The target is a DUF559 domain-containing protein from Microbacteriaceae, and the sequence shown may be only one domain of it.

Target sequence: MRFELVCAGLPEPELNVDVFDAAGRFLGCVDMLYREERVVIEYLGMLHGASWARDVERLAALRAAGWTVIEVTAPLLSDTVELVRRVRVALGR

Starting binder sequence: HSSEEEIRELKERIEDLELLYIIGILKIQALSREKGLSREEVKEIYKKARKFYKRIRKFLIKQIEELENQ

Predicted starting complex, target first:
């Protein structure tokens, strides 16, 4: 692709990406990833139920592998100002 | 000056577009979980959303480049 980094805006995220640690262990599939900035953005939806413990462990493993993780709950997704603020801080923008 | 302000406004529009894209992707993920879409179905929706976003972004960058070449 000849699309250049000519824009001074936010970088383009990778979407729906499998992430691995340094040893090659699979950490999970994340919704959005900024690879150079090492930022993951995850929509969590429901923070309880059958998948909750698995989500907690997965996010902890991502952080242990050096990722900055933004956890997006339904309330945060509805609070555009705060969501934007967190994204900008995480990306250094 | 007018050119400098136009470039600044276009850069602000690109930032707005990038933020709307992030929010849109997260809303697609939320809806996809609600509807039980497969990973493959979600990937196709993301592909279409990305293509639309890239087209608009490319247009805005081109406008900036034209102003900078004046």
């Amino acid at each position: 692709m000849r699309f250049e980094l000519v824009c001074a805006g936010l970088p383009e995220p990778e979407l729906n990406v499998d992430v691995f640690d340094a040893a090659g262990r699979f950490l999970g599939c994340v919704d959005m990833l900024y690879r150079e900035e090492r930022v993951v953005i995850e929509y969590l939806g429901m923070l309880h139920g059958a998948s909750w413990a698995r989500d907690v462990e997965r996010l902890a493993a991502l952080r242990a592998a050096g990722w900055t993780v933004i956890e997006v709950t339904a309330p945060l997704l509805s609070d555009t100002v705060e969501l934007v603020r967190r994204v900008r801080v995480a990306l250094g923008r | 000056h007018s050119s400098e302000e136009e470039i600044r406004e276009l850069k602000e529009r690109i930032e707005d577009l990038e933020l709307l894209y992030i929010i849109g992707i997260l809303k697609i993920q939320a809806l996809s979980r609600e509807k039980g879409l497969s990973r493959e179905e979600v990937k196709e929706i993301y592909k279409k959303a990305r293509k639309f976003y890239k087209r608009i972004r490319k247009f805005l960058i081109k406008q900036i480049e034209e102003l900078e070449n004046q």

Every structure described here, and every effect of a sequence change, is inferred by computation from a predicted interface; nothing has been measured.

The first step tries Q29M, in the binder's first helix. Introducing Q29M into the binder is predicted to leave its affinity for the target unchanged, so the edit is not kept. The original Q29 hydrogen-bonds to the target's D31 and lies against it. M29 still lies against D31 but cannot make that bond, and the binder's Y46 loses its touch on the target's N16. Perhaps methionine's greasier surface makes up for the lost polar contact.

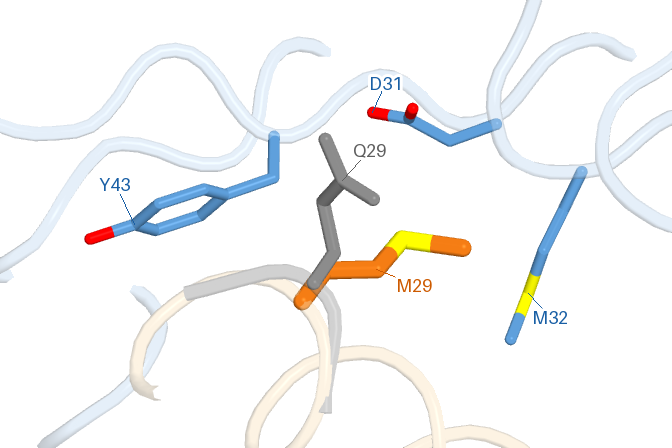
Close-up of Q29M, with the old side chain in gray, the new one in orange and the target's D31, M32 and Y43 in blue. Dashes in these pictures mark polar contacts in a single prediction; the discussion ignores those that don't recur across predictions.

The next step is E65K, near the far end of the binder's second helix. Grafting E65K onto the best design so far is predicted to leave its grip on the target unchanged, and the binder stays as it was. Neither the old glutamate nor the new lysine has a steady contact with the target. Reversing a charge probably matters little where nothing on the target answers it.

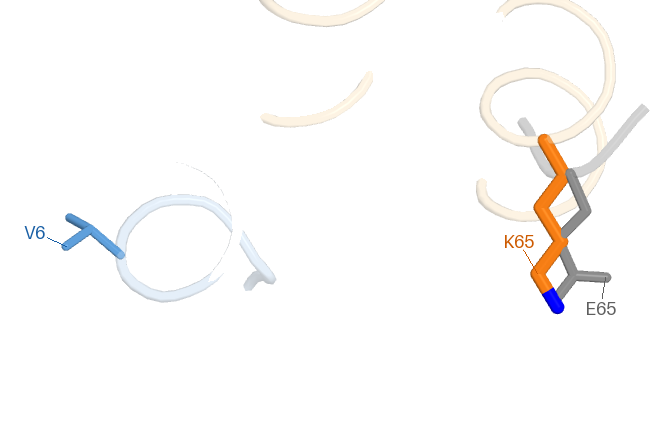
Close-up of E65K near the target's V6.

Now two edits in the first helix arrive together, E18Q/Q29E. If E18Q/Q29E were made, binding to the target would probably be untouched, and neither edit is carried forward. Q18 keeps the hydrogen bond that E18 makes to the backbone of the target's L10, but no longer rests on G9. E29 sits close to the target's D31, also acidic, and reaches Y43. The repulsion expected between those like charges may be offset by small gains elsewhere, though the pair cannot be separated here.

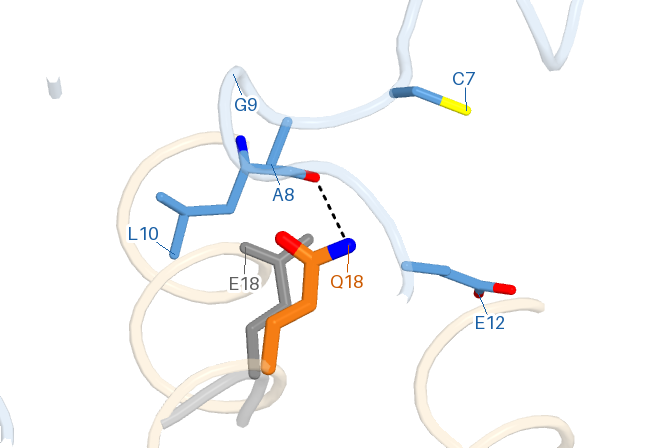
Close-up of E18Q with the target's C7, A8, G9, L10 and E12.

R50H changes a residue midway along the second helix. The binder bearing R50H is predicted to stick to the target worse than the best design so far, so R50 stays. That arginine forms a salt bridge with the target's E12. With histidine the model settles on no reliable pose, so its new contacts cannot be read. Histidine is mostly uncharged at neutral pH, and a weaker partner for E12 is the likely reason.

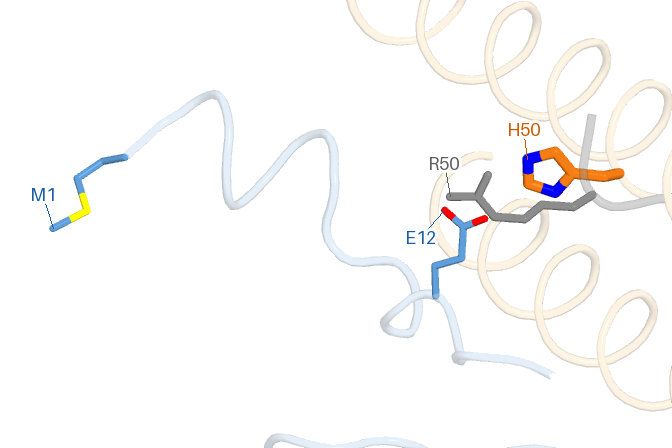
Close-up of R50H with the target's M1 and E12.

L19K falls in the middle of the first helix. Introducing L19K into the binder is predicted to decrease its affinity for the target, and L19 is retained. The leucine nestles against the target's L10 and V84, both greasy. No dependable placement emerges for the lysine. A charged side chain is probably a poor match for that oily surface.

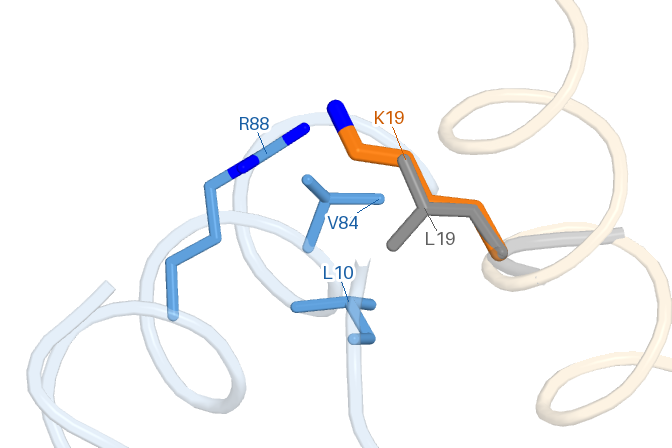
Close-up of L19K, laid onto the earlier design's pose, with the target's L10, V84 and R88.

R39Q sits near the start of the second helix. Grafting R39Q onto the best design so far is predicted to loosen its grip on the target, so the edit is dropped. R39 makes a salt bridge with the target's D18. Glutamine carries no charge and cannot replace it, which may explain the loss, although the variant's own pose is too uncertain to show what happens instead.

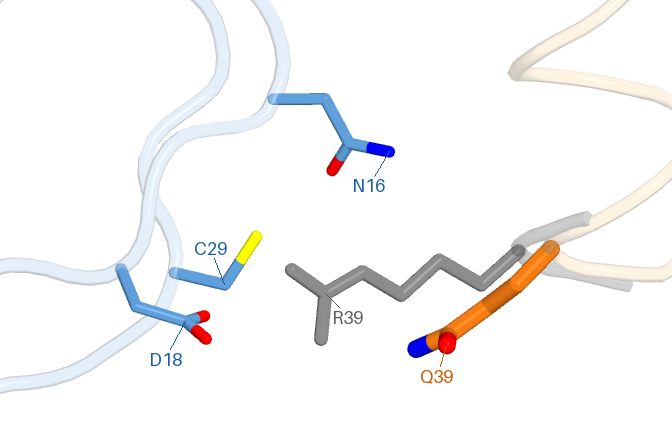
Close-up of R39Q, laid onto the earlier design's pose, with the target's N16, D18 and C29.

The following step joins I25V, in the first helix, to R39V, in the second. If I25V/R39V were made, binding to the target would probably be compromised, and both are left out. I25 rests on the target's L15 and M32, while R39 pairs with the target's D18. Valine is smaller than isoleucine and, unlike arginine, uncharged, so either change could cost something. The pose is unreliable, and this step alone cannot divide the blame.

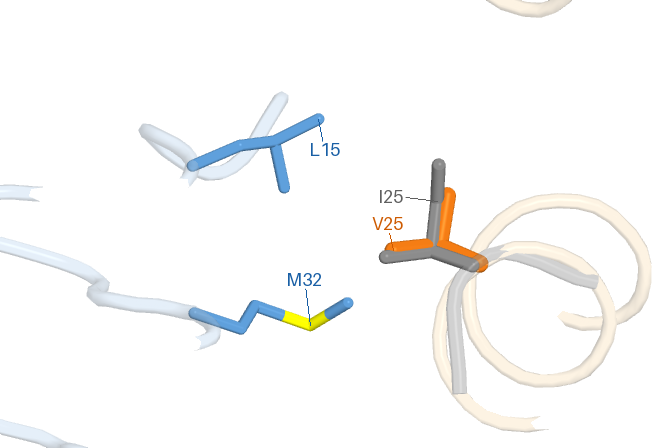
Close-up of I25V with the target's L15 and M32.

L19M/E65D pairs a swap in the first helix with one near the end of the second. The binder bearing L19M/E65D is predicted to stick to the target as well as the best design so far, which is therefore unchanged. M19 keeps L19's contacts with the target's L10 and V84 and adds V87 and R88. D65 only grazes the target's F3. Meanwhile the binder's R39 loses its salt bridge with the target's D18, which may offset the wider contact at position 19.

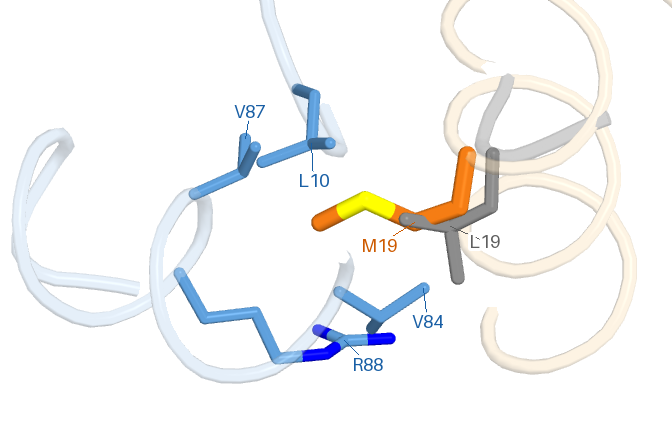
Close-up of L19M with the target's L10, V84, V87 and R88.

R39V now appears by itself. Introducing R39V into the binder is predicted to decrease its affinity for the target, so R39 remains. Like glutamine, valine cannot form the salt bridge to the target's D18, and again the model gives no firm pose. This suggests that R39V could account for at least part of the loss seen alongside I25V, whose own effect stays unknown.

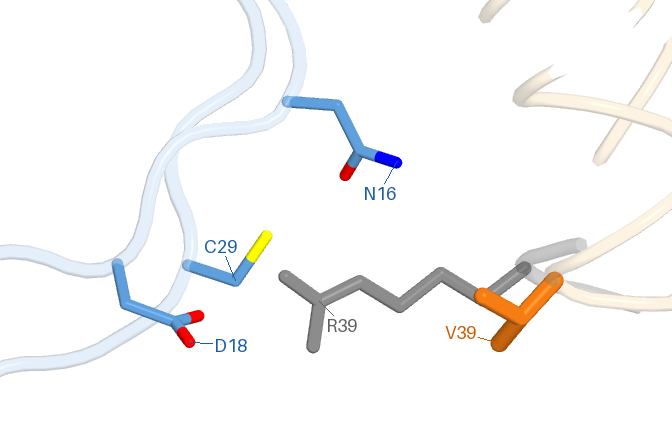
Close-up of R39V, laid onto the earlier design's pose, with the target's N16, D18 and C29.

R57F lies in the second helix, further along than R50. Grafting R57F onto the best design so far is predicted to loosen its grip on the target, and the arginine is kept. Yet R57 makes only a faint contact with the target's C7, and the phenylalanine has no trustworthy pose. The contacts therefore do not explain the loss.

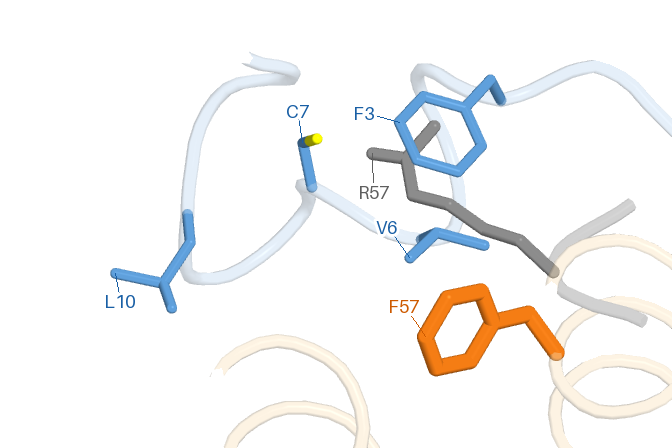
Close-up of R57F with the target's F3, V6, C7 and L10.

I22R/R33A makes two changes in the first helix. If I22R/R33A were made, binding to the target would probably be compromised, and neither is adopted. I22 lies on the target's M32. R33 lies on Y43 and hydrogen-bonds to that residue's backbone. Arginine puts a charge where a greasy contact was, and alanine is too short to replace R33's reach. Either could be responsible, and the pose is too uncertain to help.

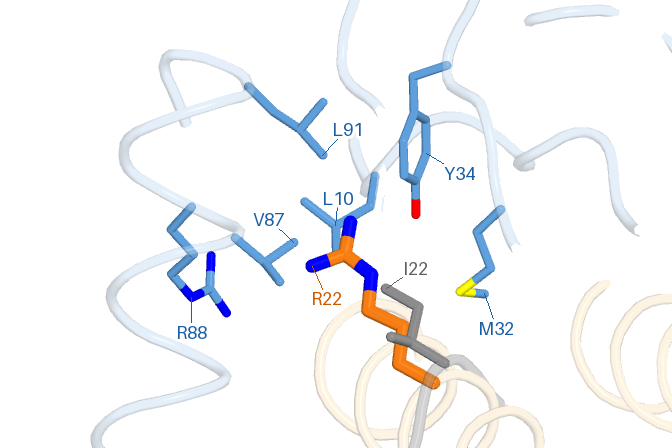
Close-up of I22R, laid onto the earlier design's pose, with the target's L10, M32, Y34, V87, R88 and L91.

L19F/E68L returns to position 19 and adds a change near the end of the second helix. The binder bearing L19F/E68L is predicted to stick to the target better than the best design so far, so both edits are carried forward. F19 covers the target's L10 and V84, as leucine did, and also meets V87 and R88. Position 68 has no steady target contact before or after. The larger aromatic ring is a plausible source of the gain, but the edits were not tested apart.

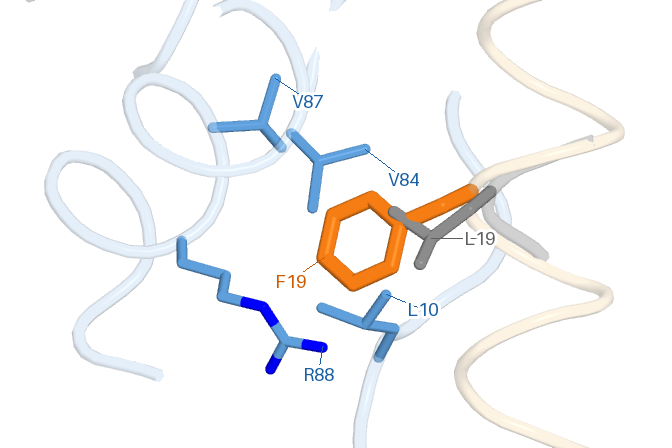
Close-up of L19F with the target's L10, V84, V87 and R88.

With F19 and L68 in place, Q29W is tried. Introducing Q29W into the binder is predicted to decrease its affinity for the target, and Q29 stays. The glutamine hydrogen-bonds to the target's N16 and rests on D31. W29 touches N16, D31 and Y43, and hydrogen-bonds to D31. That is more contact, not less, so the contacts do not explain the result; tryptophan's bulk may carry a cost they do not show.

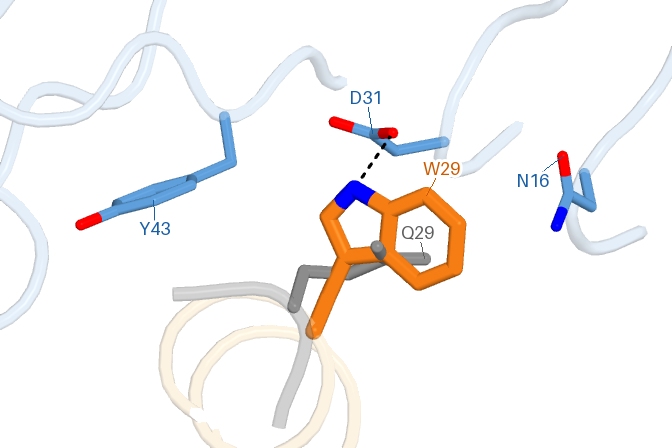
Close-up of Q29W with the target's N16, D31 and Y43.

F19R replaces the newly added phenylalanine. Grafting F19R onto the best design so far is predicted to loosen its grip on the target severely, so F19 is retained. The ring rests on the target's L10, V84, V87 and R88. Arginine brings a positive charge to a mostly greasy patch whose one charged member, R88, is positive too. That mismatch is the likely reason, though no reliable pose confirms it.

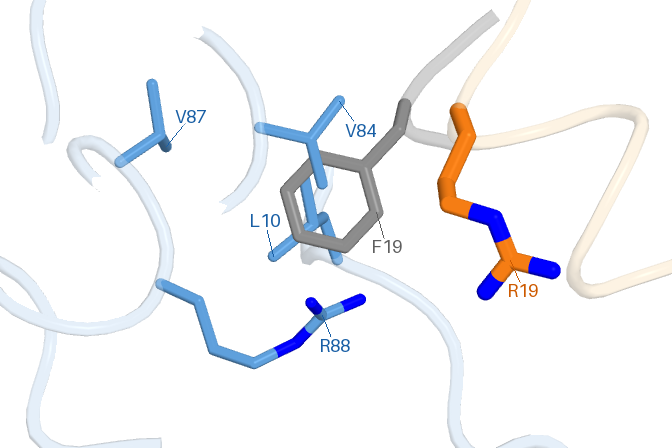
Close-up of F19R with the target's L10, V84, V87 and R88.

Y46Q changes a residue in the first half of the second helix. If Y46Q were made, binding to the target would probably be improved, and the edit is carried forward. Y46 merely brushes the target's N16, whereas Q46 hydrogen-bonds to it. The binder's R33 also gains a hydrogen bond to the backbone of the target's L44. A polar side chain facing polar N16 is a reasonable explanation.

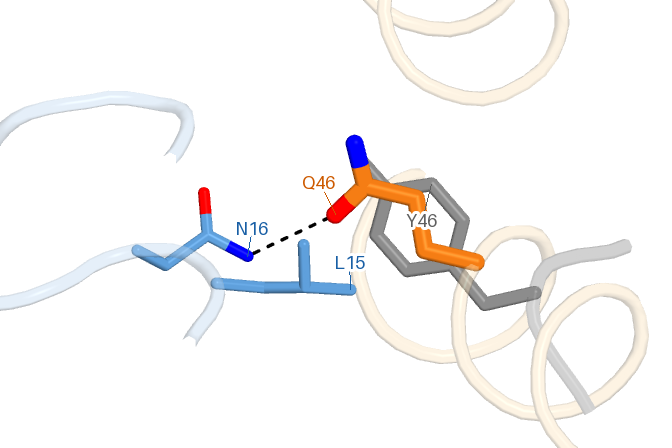
Close-up of Y46Q with the target's L15 and N16.

Q29M comes up again, now on a binder that also has F19, Q46 and L68. The binder bearing Q29M is predicted to stick to the target better than the best design so far, and this time M29 is kept. Q29 hydrogen-bonds to the target's N16 and D31 and rests on D31 and Y43. M29 keeps only the resting contacts. Q46 now also lies against the target's L15, while R33 loses its bond to the backbone of L44. The contacts do not clearly account for the gain, but the surroundings appear to matter, since the same edit made no predicted difference in the starting binder.

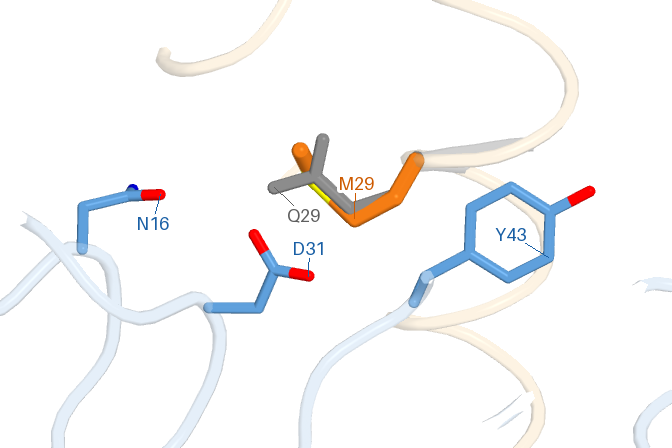
Close-up of Q29M with the target's N16, D31 and Y43.

M29L/Y53E couples position 29 with a residue in the second helix. Introducing M29L/Y53E into the binder is predicted to decrease its affinity for the target sharply, and both are rejected. L29 touches the target's D31 and M32 but leaves Y43. Y53 had rested on the target's E12; E53 makes no steady contact. The whole pose shifts, and I23 and I25 lose their contacts with the target's T80 and M32. Placing an acid near acidic E12 may be unfavorable, but the two edits cannot be told apart.

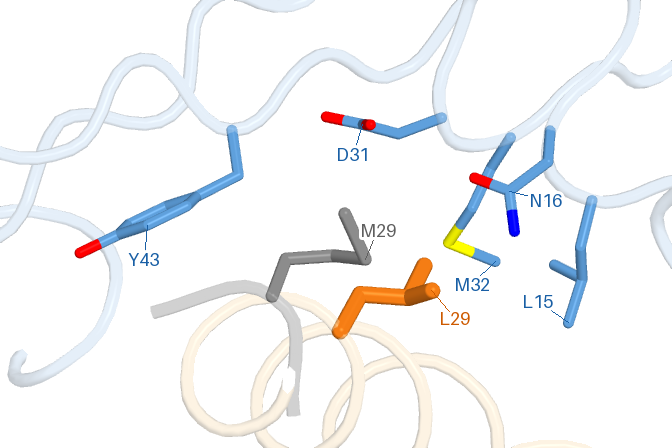
Close-up of M29L with the target's L15, N16, D31, M32 and Y43.

E15D/R33W alters two residues of the first helix. Grafting E15D/R33W onto the best design so far is predicted to leave its grip on the target unchanged, so neither is taken up. D15 preserves E15's salt bridge with the target's R88. R33 has a salt bridge with D31 and a hydrogen bond to the backbone of Y43; W33 gives up both and spreads over Y43, G45 and M46. Broad aromatic contact may compensate for the lost polar ones.

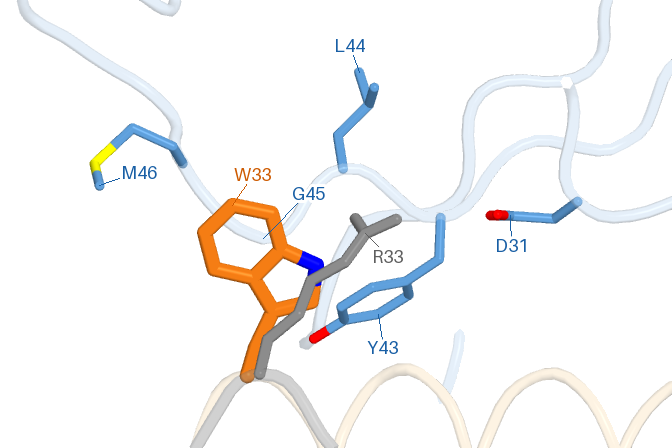
Close-up of R33W with the target's D31, Y43, L44, G45 and M46.

E18D shortens an acidic side chain in the first helix. If E18D were made, binding to the target would probably be improved, and D18 joins the binder. E18 by now only rests on the target's L10, while D18 also hydrogen-bonds to its backbone. Elsewhere the binder's R57 gains a hydrogen bond to the backbone of A8, and I14 and I61 reach A8 and L5. The contact between the binder's Y53 and the target's E12 is lost. The restored polar contact at L10 probably helps.

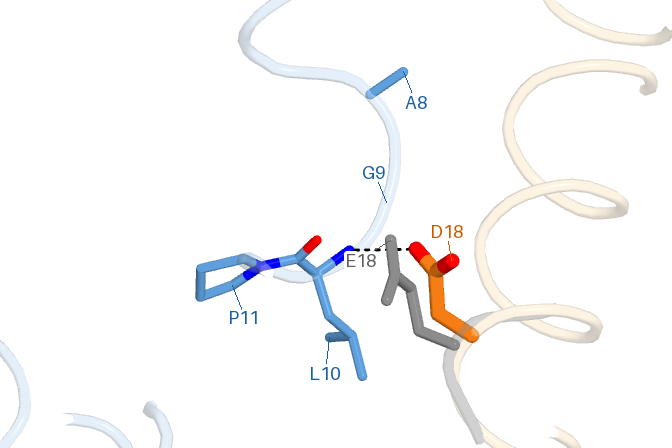
Close-up of E18D with the target's A8, G9, L10 and P11.

That binder is the best overall, and it is predicted to bind far more strongly than the starting one. It differs from the start by E18D, L19F, Q29M, Y46Q and E68L.

Final binder sequence: HSSEEEIRELKERIEDLDFLYIIGILKIMALSREKGLSREEVKEIQKKARKFYKRIRKFLIKQIEELLNQ

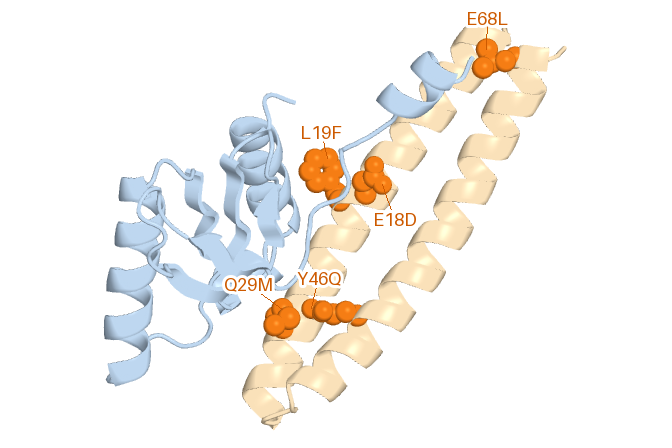
The whole final complex, with the target in pale blue, the binder in pale orange and the side chains that differ from the start as orange spheres.

What the predictions favor is a first helix with a greasy face. Position 19 wants a large hydrophobic side chain, ideally aromatic, against the target's L10, V84 and V87; lysine and arginine there are both predicted to hurt. Nearby, I22, I25 and L26 cover M32, with L26 also reaching I41, V72 and L77. They are best left hydrophobic, although I22 and I25 were changed only alongside other residues.

Around that face, polar groups need matching partners. Position 18 favors a short acid that can bond to the backbone of L10, and position 15 an acid to pair with R88. Position 46 favors glutamine, facing N16. Position 29 favors methionine once the other changes are present, while tryptophan is predicted to be worse. R33 bridges to D31, yet tryptophan seemed tolerable there when paired with E15D.

The second helix should stay positive where it meets the target's acidic E12, through R50 and K54. R57 is worth keeping, as is R39: both uncharged replacements for R39 are predicted to weaken binding, even though its salt bridge with the target's D18 is absent from the final interface, so that contact may not be the whole story. The far end of this helix looks more forgiving, at least at position 65. Above all, avoid charges on the greasy patch, be wary of adding acids near E12, and do not assume that a variant with more contacts will be predicted to bind more tightly.